# Nanobody substitutions against elongation factor 1-beta

The target is elongation factor 1-beta from the TACK group.

Target sequence: MGKIGMVFRAILDGERKAIDIVKELKEKLGGLEVEVADYREEPIGFGVSQLMIFLVGPDNEDVSDRVEQILGETKGISSFELDRISRI

Starting nanobody, numbered sequentially along the chain: QVQLVESGGGVVQPGRSLRLSCAASGFTYEFYDMGWYRQAPGKQRELVASIRKFSGKTNYADSVKGRFTISRDNSKNTMYLQMNSLKPEDTAVYYCAKIVRRSRTGLDYYWGQGTQVTVSS

In silico complex, binder last:
Amino acid sequence: MGKIGMVFRAILDGERKAIDIVKELKEKLGGLEVEVADYREEPIGFGVSQLMIFLVGPDNEDVSDRVEQILGETKGISSFELDRISRI
Amino acid sequence: QVQLVESGGGVVQPGRSLRLSCAASGFTYEFYDMGWYRQAPGKQRELVASIRKFSGKTNYADSVKGRFTISRDNSKNTMYLQMNSLKPEDTAVYYCAKIVRRSRTGLDYYWGQGTQVTVSS
């Protein structure tokens, strides 16, 4: 059965390095069978960065709820939004 | 920016039907739960019906089960509420909502402006 790809755009508050945030996400998301397939950090001006996070996981709304909850509870992420989804 | 625009409200007699629409923009519609809420004068806003992302599983308030049907058309970024067998107690402002689960303890809501439904003889 297919999986779902999720691309999140997160705005970082500058309190933590992107690599440390991603390490934490990999640990928390691994228990949901959600992989951090890639990430890209981009400065967006005024000392602020965005982190594009490419996730692959089960096509399951309860799992996607937990993904958003984990992102929302992660220190260093001030806001985030889903950029796009795809079914793989 | 999230925008939700309700339409289809009006004044109708008891026993009649109305269909509400909610046009959504400014977010990836298919990835979020959506709902209809209503607020009568002097009362708190209450859930009428909700519809989940992905599966499309629905949930209804007891007071509307069997009479109201929520649906969504992801290709049109539109949610509907078919309201049959309307009663005077259904009189309220009806709100479209985007429902986001971003915290362990709660839900975040993004609301439309609302559409008035009045059921009177």

All structures and binding outcomes here are computed, with no experimental measurement behind them.

## Step 1: Proline in place of Arg52

The binder's Arg52, in CDR2, forms salt bridges with target Asp62 and Asp65. Predicted binding after the change to proline is sharply reduced, and the starting design remains the parent. The variant cannot be placed reliably on the target. Proline removes the positive charge and may also distort the loop.

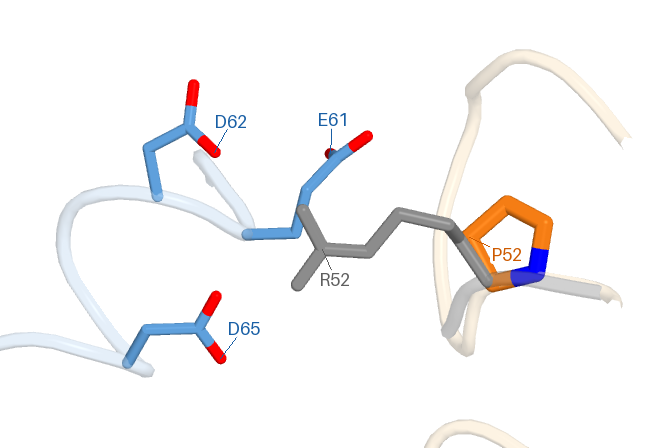
Proline (orange) in place of Arg52 (gray), overlaid on the parent's pose, with target Glu61, Asp62 and Asp65 in blue. Throughout, dashed lines are the polar contacts of just the one model drawn; a bond that most other predictions lack is treated as absent in the text.

## Step 2: Glutamine in place of Arg52, lysine in place of Arg104

Arg52 pairs with those two aspartates, and CDR3's Arg104 with target Glu73. Modelled binding deteriorates greatly versus the parent, and no dependable complex emerges. Lysine keeps its site's charge while glutamine does not, making position 52 the likelier cause, though the substitutions are not separated.

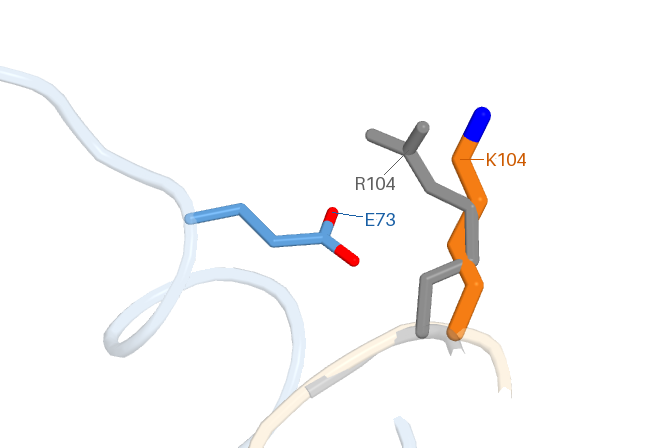
Lysine in place of Arg104, overlaid on the parent's pose near target Glu73.

## Step 3: Arginine in place of Phe31, asparagine in place of Ser55

Phe31 in CDR1 rests against target Met6, Ser64, Leu82 and Ile85, while Ser55 in CDR2 hydrogen-bonds to target Glu61. The pair is predicted to render the binder far less potent than the parent. Its placement is uncertain. A charge may suit this largely hydrophobic patch poorly, but asparagine could also contribute.

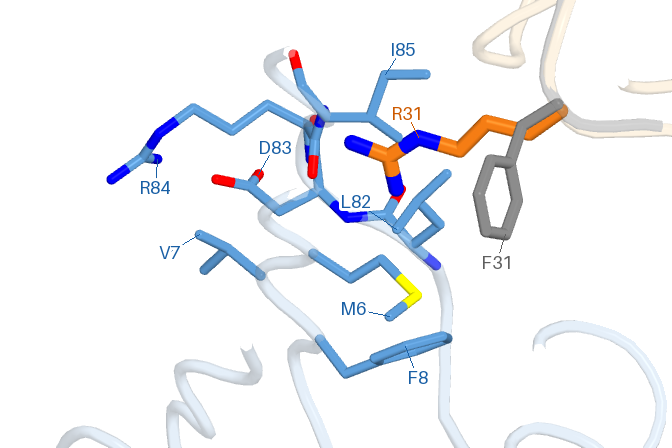
Arginine in place of Phe31, overlaid on the parent's pose near target Met6, Leu82 and Ile85.

## Step 4: Aspartate in place of Val100

Val100 in CDR3 only grazes target Glu68. Computed binding after this substitution is much weaker. The new contacts are unresolved, but repulsion between neighbouring carboxylates is a plausible cause.

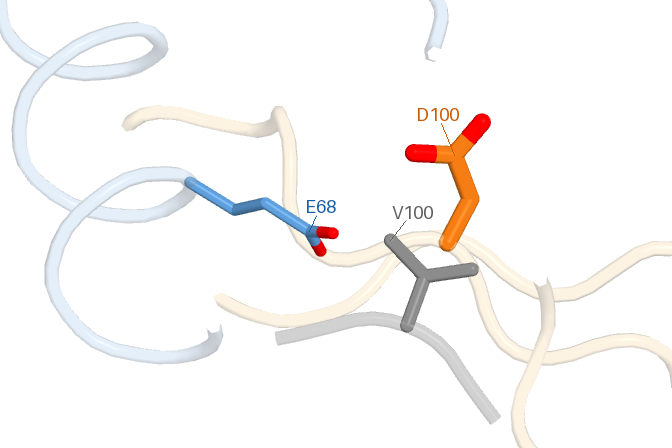
Aspartate in place of Val100, beside target Glu68.

## Step 5: Tyrosine in place of Lys53

Lys53 in CDR2 lies against the target's Glu61, hydrogen-bonds to its Ser64 and forms a salt bridge with its Asp65. Predicted binding falls steeply versus the parent, leaving no trustworthy pose. A bulky, neutral ring probably cannot replace a flexible cation on this acidic helix.

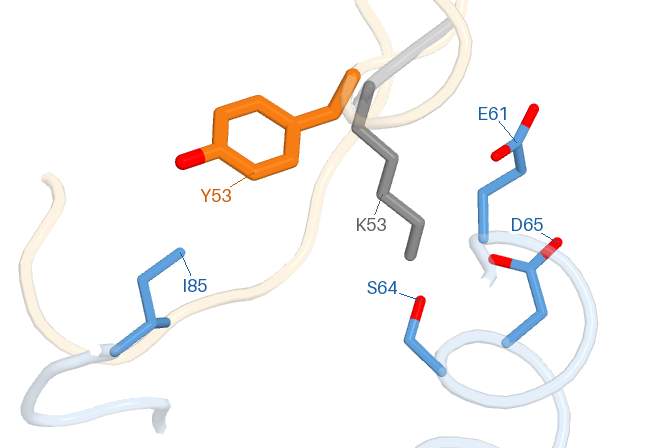
Tyrosine in place of Lys53, overlaid on the parent's pose near target Glu61, Ser64 and Asp65.

## Step 6: Tryptophan in place of Phe31

This substitution enlarges the ring that meets target Met6, Ser64, Leu82 and Ile85. It is expected to render the binder far more potent, and the variant becomes the parent.

Trp31 lies against the target's strand residues Ile4, Ile85 and Arg87. Elsewhere, binder Arg102 gains a salt bridge with target Glu81, and binder Phe54 gives up target Ile4. The broad indole probably suits a surface made of two isoleucines and an arginine, whose long side chain can lie along an aromatic face.

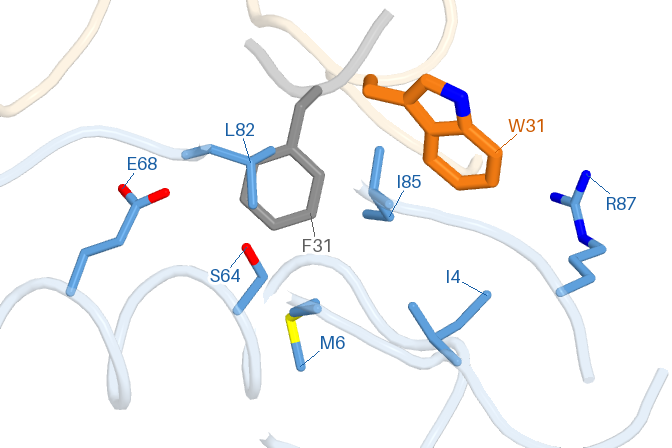
Tryptophan in place of Phe31, among target Ile4, Met6, Leu82, Ile85 and Arg87.

## Step 7: Glutamine in place of Phe54

Phe54 in CDR2 covers target Asp59, Asn60, Glu61, Ser64 and Ile85. Predicted binding after the change to glutamine is greatly reduced, so the parent stands.

Gln54 hydrogen-bonds to target Asp59 and Ser64 and meets target Glu61 through packing and a backbone hydrogen bond. Binder Lys53 loses its bond to Ser64. In this particular sequence, the new polar contacts may not repay what is lost.

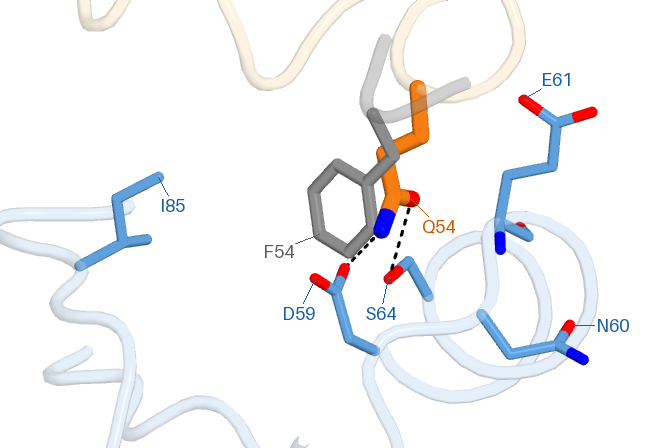
Glutamine in place of Phe54, with target Asp59, Glu61 and Ser64.

## Step 8: Glutamine in place of Phe54, tyrosine in place of Asp108

Phe54 sits where a target loop meets a helix, whereas CDR3's Asp108 has no lasting target contact. Modelled binding deteriorates severely versus the parent, with no settled pose. Tyrosine evidently does not offset the cost seen with glutamine alone.

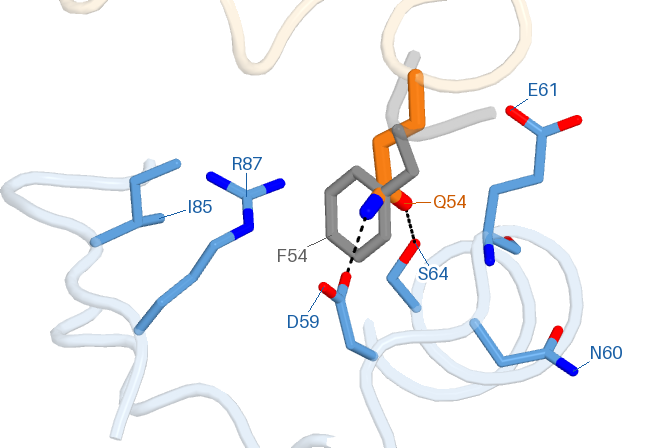
Glutamine in place of Phe54, near target Asp59, Asn60, Glu61 and Ser64.

## Step 9: Phenylalanine in place of Ser55

The binder's Ser55 offers a hydrogen bond to target Glu61. Phenylalanine is predicted to render the binder much less potent than the parent. The geometry is uncertain, but the ring probably crowds the carboxylate while offering it no hydroxyl.

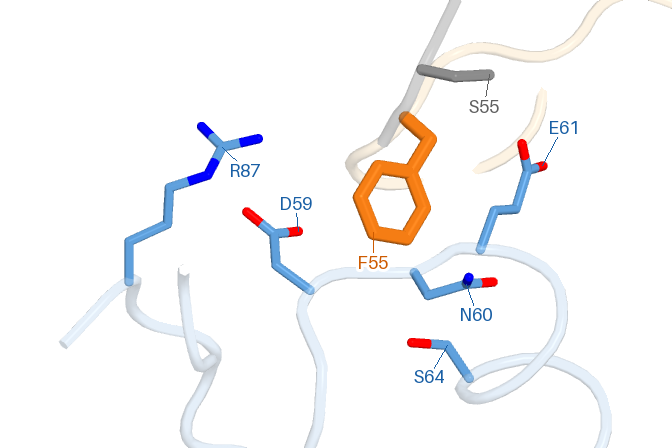
Phenylalanine in place of Ser55, near target Asp59, Asn60 and Glu61.

## Step 10: Asparagine in place of Tyr32, leucine in place of Phe54

In this parent, CDR1's Tyr32 leans on target Leu82, and Phe54 covers the patch around target Glu61. Computed binding after both substitutions is sharply reduced. No reliable pose results. Losing two rings may cost packing, in unknown shares.

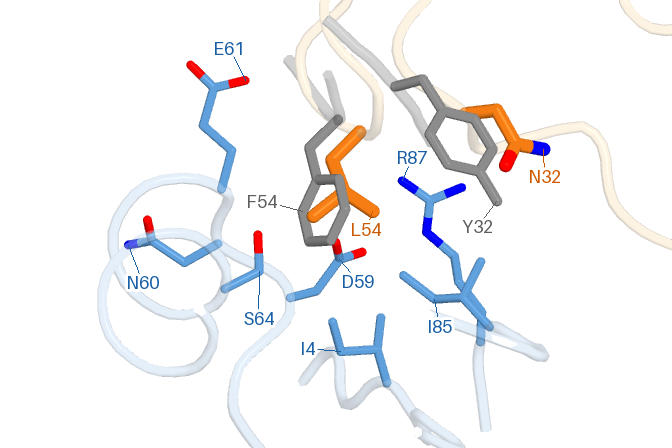
Asparagine in place of Tyr32 and leucine in place of Phe54, with target Glu61, Ser64 and Ile85.

## Step 11: Tryptophan in place of Ser103

Ser103 in CDR3 lightly brushes target Gly72, Ser78 and Phe80. Predicted binding drops far below the parent's, and the complex is poorly defined. There may be too little room for an indole between the target's helix and strand.

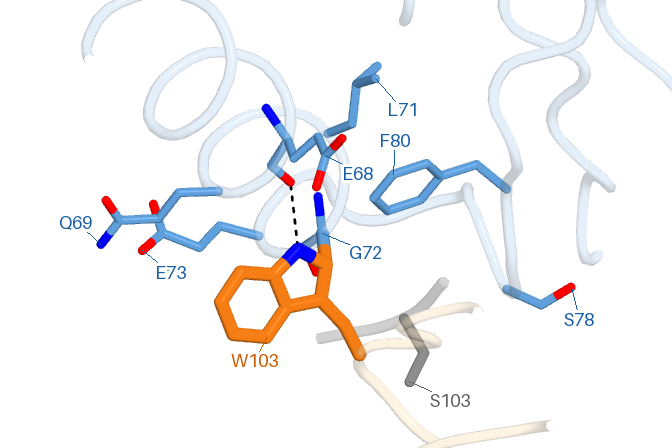
Tryptophan in place of Ser103, near target Gly72, Ser78 and Phe80.

## Step 12: Leucine in place of both Tyr32 and Phe54

These binder rings contact target Leu82 and the Glu61 patch, respectively. Two leucines are expected to render the binder far less potent than the parent. Their contacts cannot be assigned, but hydrophobicity alone seems insufficient at one or both sites.

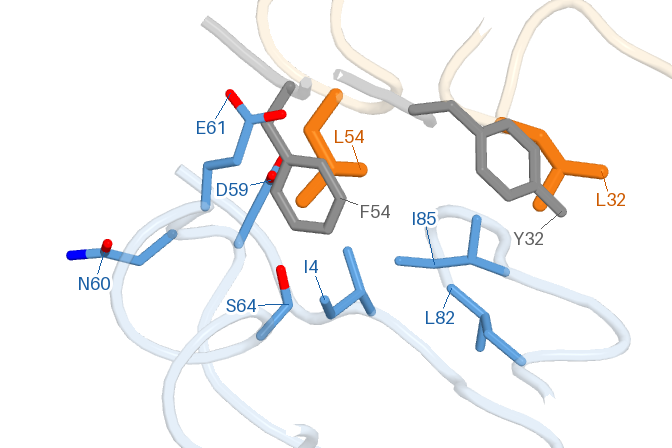
Leucines in place of Tyr32 and Phe54, with target Glu61, Leu82 and Ile85.

## Step 13: Methionine in place of Trp31, serine in place of Arg104

Trp31 spans target Ile4, Ile85 and Arg87, and Arg104 now rests on target Gly72. Modelled binding after these substitutions is greatly reduced, with no credible placement. Both side chains shrink, so lost contact area at either could be responsible.

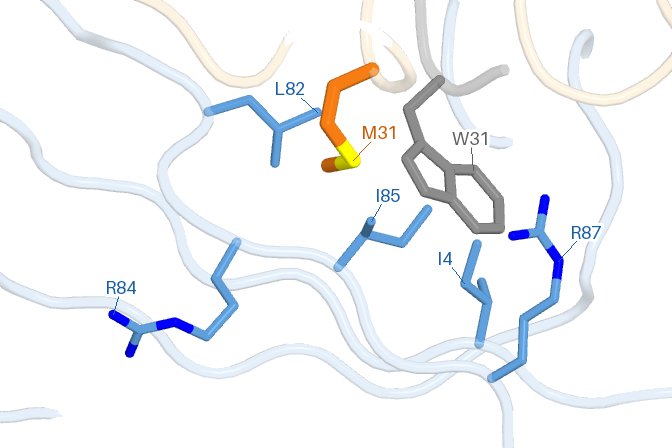
Methionine in place of Trp31, near target Ile4, Ile85 and Arg87.

## Step 14: Leucine in place of Phe54, valine in place of Arg102

Phe54 covers the target's Glu61 patch. Arg102 in CDR3 makes a backbone-to-backbone hydrogen bond with target Phe80 and a salt bridge with target Glu81. Predicted binding deteriorates steeply versus the parent, and the pose is doubtful. Valine cannot keep the salt bridge, although leucine may share the blame.

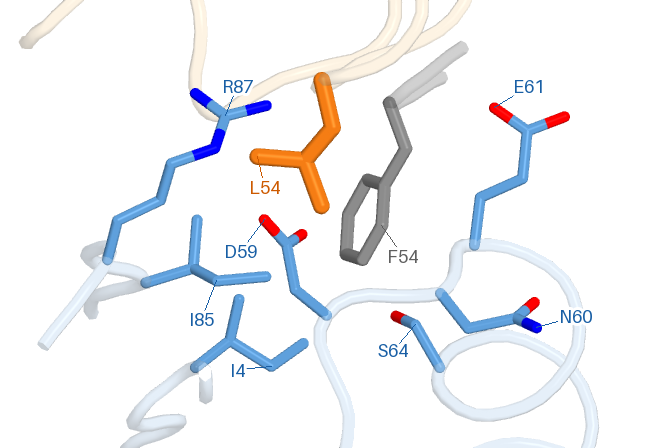
Leucine in place of Phe54, near target Asn60, Glu61 and Ile85.

## Step 15: Isoleucine in place of Tyr32, asparagine in place of Lys53

Tyr32 touches target Leu82. Lys53 meets target Glu61 and Ser64 and, in this parent, forms salt bridges with both Asp65 and Glu68. The pair is predicted to render the binder much less potent, and yields no clear docking. Losing the lysine's charge would fit step 5, but isoleucine's part is unknown.

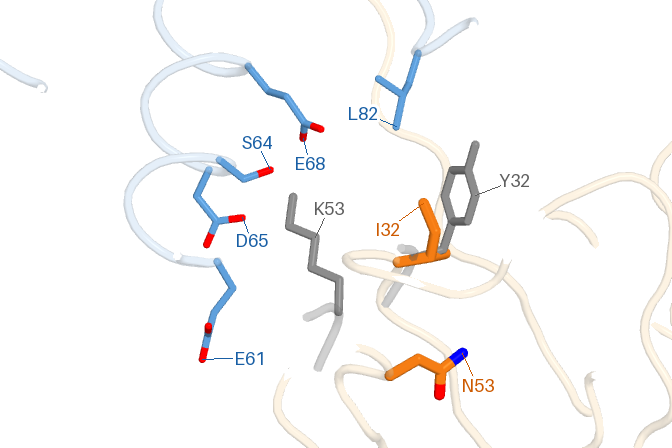
Isoleucine in place of Tyr32 and asparagine in place of Lys53, overlaid on the parent's pose near target Asp65, Glu68 and Leu82.

## Step 16: Leucine in place of Phe54, asparagine in place of Ser55

Both binder residues engage target Glu61, by packing and hydrogen bonding respectively. Computed binding after the double substitution is far weaker. The arrangement is unresolved, and either change could disturb the fit of CDR2.

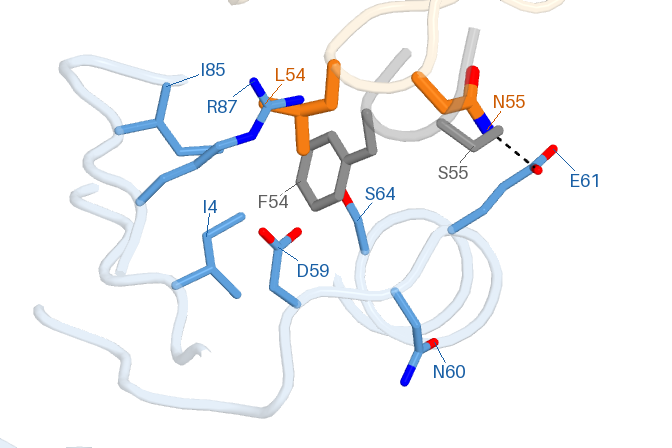
Leucine in place of Phe54 and asparagine in place of Ser55, with target Asp59, Glu61 and Ser64.

## Step 17: Histidine in place of Glu30

Glu30 in CDR1 forms a salt bridge with target Arg87. Predicted binding deteriorates greatly versus the parent.

His30 finds no steady partner, and binder Trp31 loses target Ile4. Binder Phe54 picks up Ile4, and Tyr32 gains a hydrogen bond to the target's Leu82 backbone. These gains apparently cannot replace the charge pair, which may also hold Arg87 beside the tryptophan.

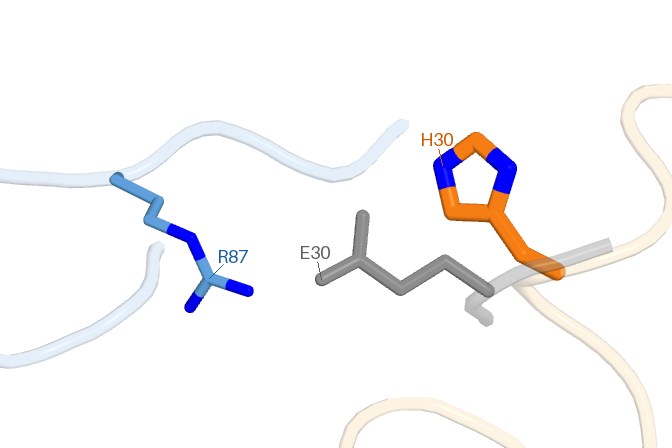
Histidine in place of Glu30, with target Arg87.

## Step 18: Lysine in place of Arg102

The binder's Arg102 holds the target's Phe80 backbone and Glu81 side chain. Lysine is expected to render the binder far less potent than the parent.

Lys102 merely rests against Phe80, with both polar links gone, although binder Arg101 gains a salt bridge with target Asp65. Charge alone seems inadequate here, and arginine's reach and forked guanidinium group probably matter.

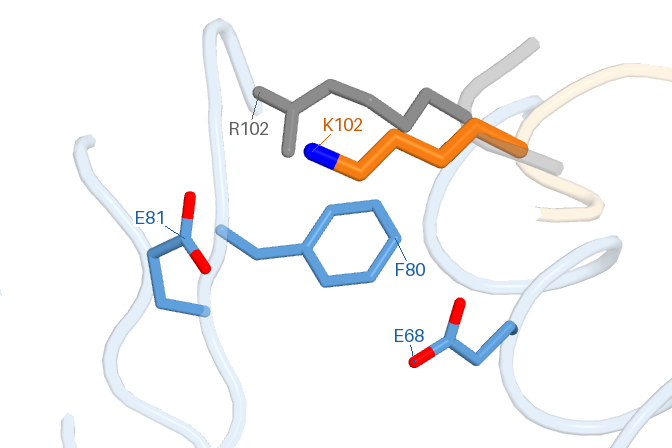
Lysine in place of Arg102, with the parent overlaid on the new pose near target Glu68, Phe80 and Glu81.

## Step 19: Leucine in place of Tyr29, glutamine in place of Phe54

Tyr29 in CDR1 has no persistent target contact, while Phe54 covers target Asp59, Asn60, Glu61, Ser64 and Ile85. Predicted binding after these substitutions is improved, and both are carried forward.

Gln54 hydrogen-bonds to target Asp59 and Ser64 and lies against Glu61, while binder Lys53 again loses its bond to Ser64. Only Leu29 distinguishes this variant from that of step 7, yet it makes no steady contact either, so the contacts do not explain the reversal. Leucine may alter how CDR1 settles, but it is never tested alone.

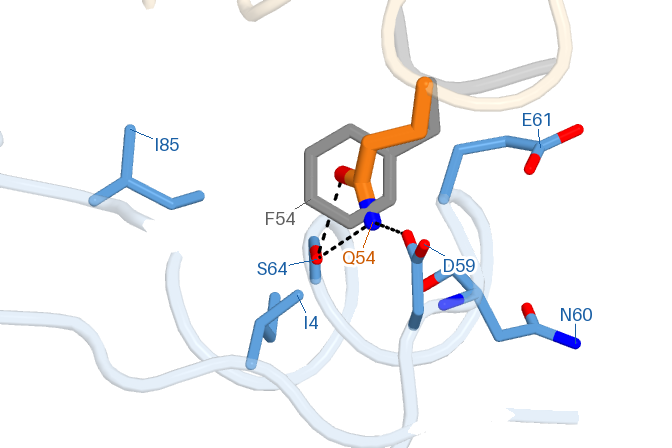
Glutamine in place of Phe54, among target Ile4, Asp59, Glu61 and Ser64.

## The design with Leu29, Trp31 and Gln54

The variant from step 19 ranks highest in the series. Its interface is modelled with confidence, and its predicted binding is far better than the starting design's.

Final sequence: QVQLVESGGGVVQPGRSLRLSCAASGFTLEWYDMGWYRQAPGKQRELVASIRKQSGKTNYADSVKGRFTISRDNSKNTMYLQMNSLKPEDTAVYYCAKIVRRSRTGLDYYWGQGTQVTVSS

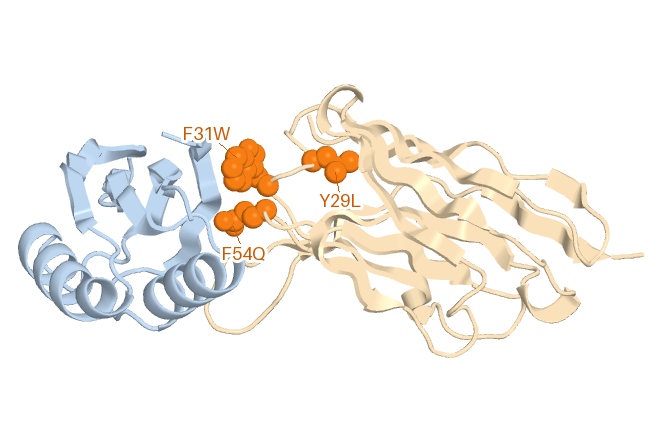
The whole final complex, with the target pale blue, the binder pale orange and the side chains that differ from the start as orange spheres.

## What this target wants from a binder

Along the target's strands, the predictions favor a large aromatic residue flanked by charge pairs. Binder Trp31 covers target Ile4, Ile85 and Arg87, and binder Glu30 pairs with that arginine. Binder Arg102 engages target Phe80 and Glu81. Binder Tyr32, against target Leu82, seems worth keeping, though it is never changed alone.

Along the acidic helix, they favor cations and hydrogen-bond donors: binder Arg52 for target Asp62 and Asp65, Lys53 for target Asp65 and Glu68, and a small Ser55 for target Glu61. At binder position 54, glutamine is favored over phenylalanine only in company with Leu29.

The predictions argue against removing the binder's paired charges, placing an acid at position 100, adding bulky rings at 55 or 103, or treating lysine as equivalent to arginine at 102.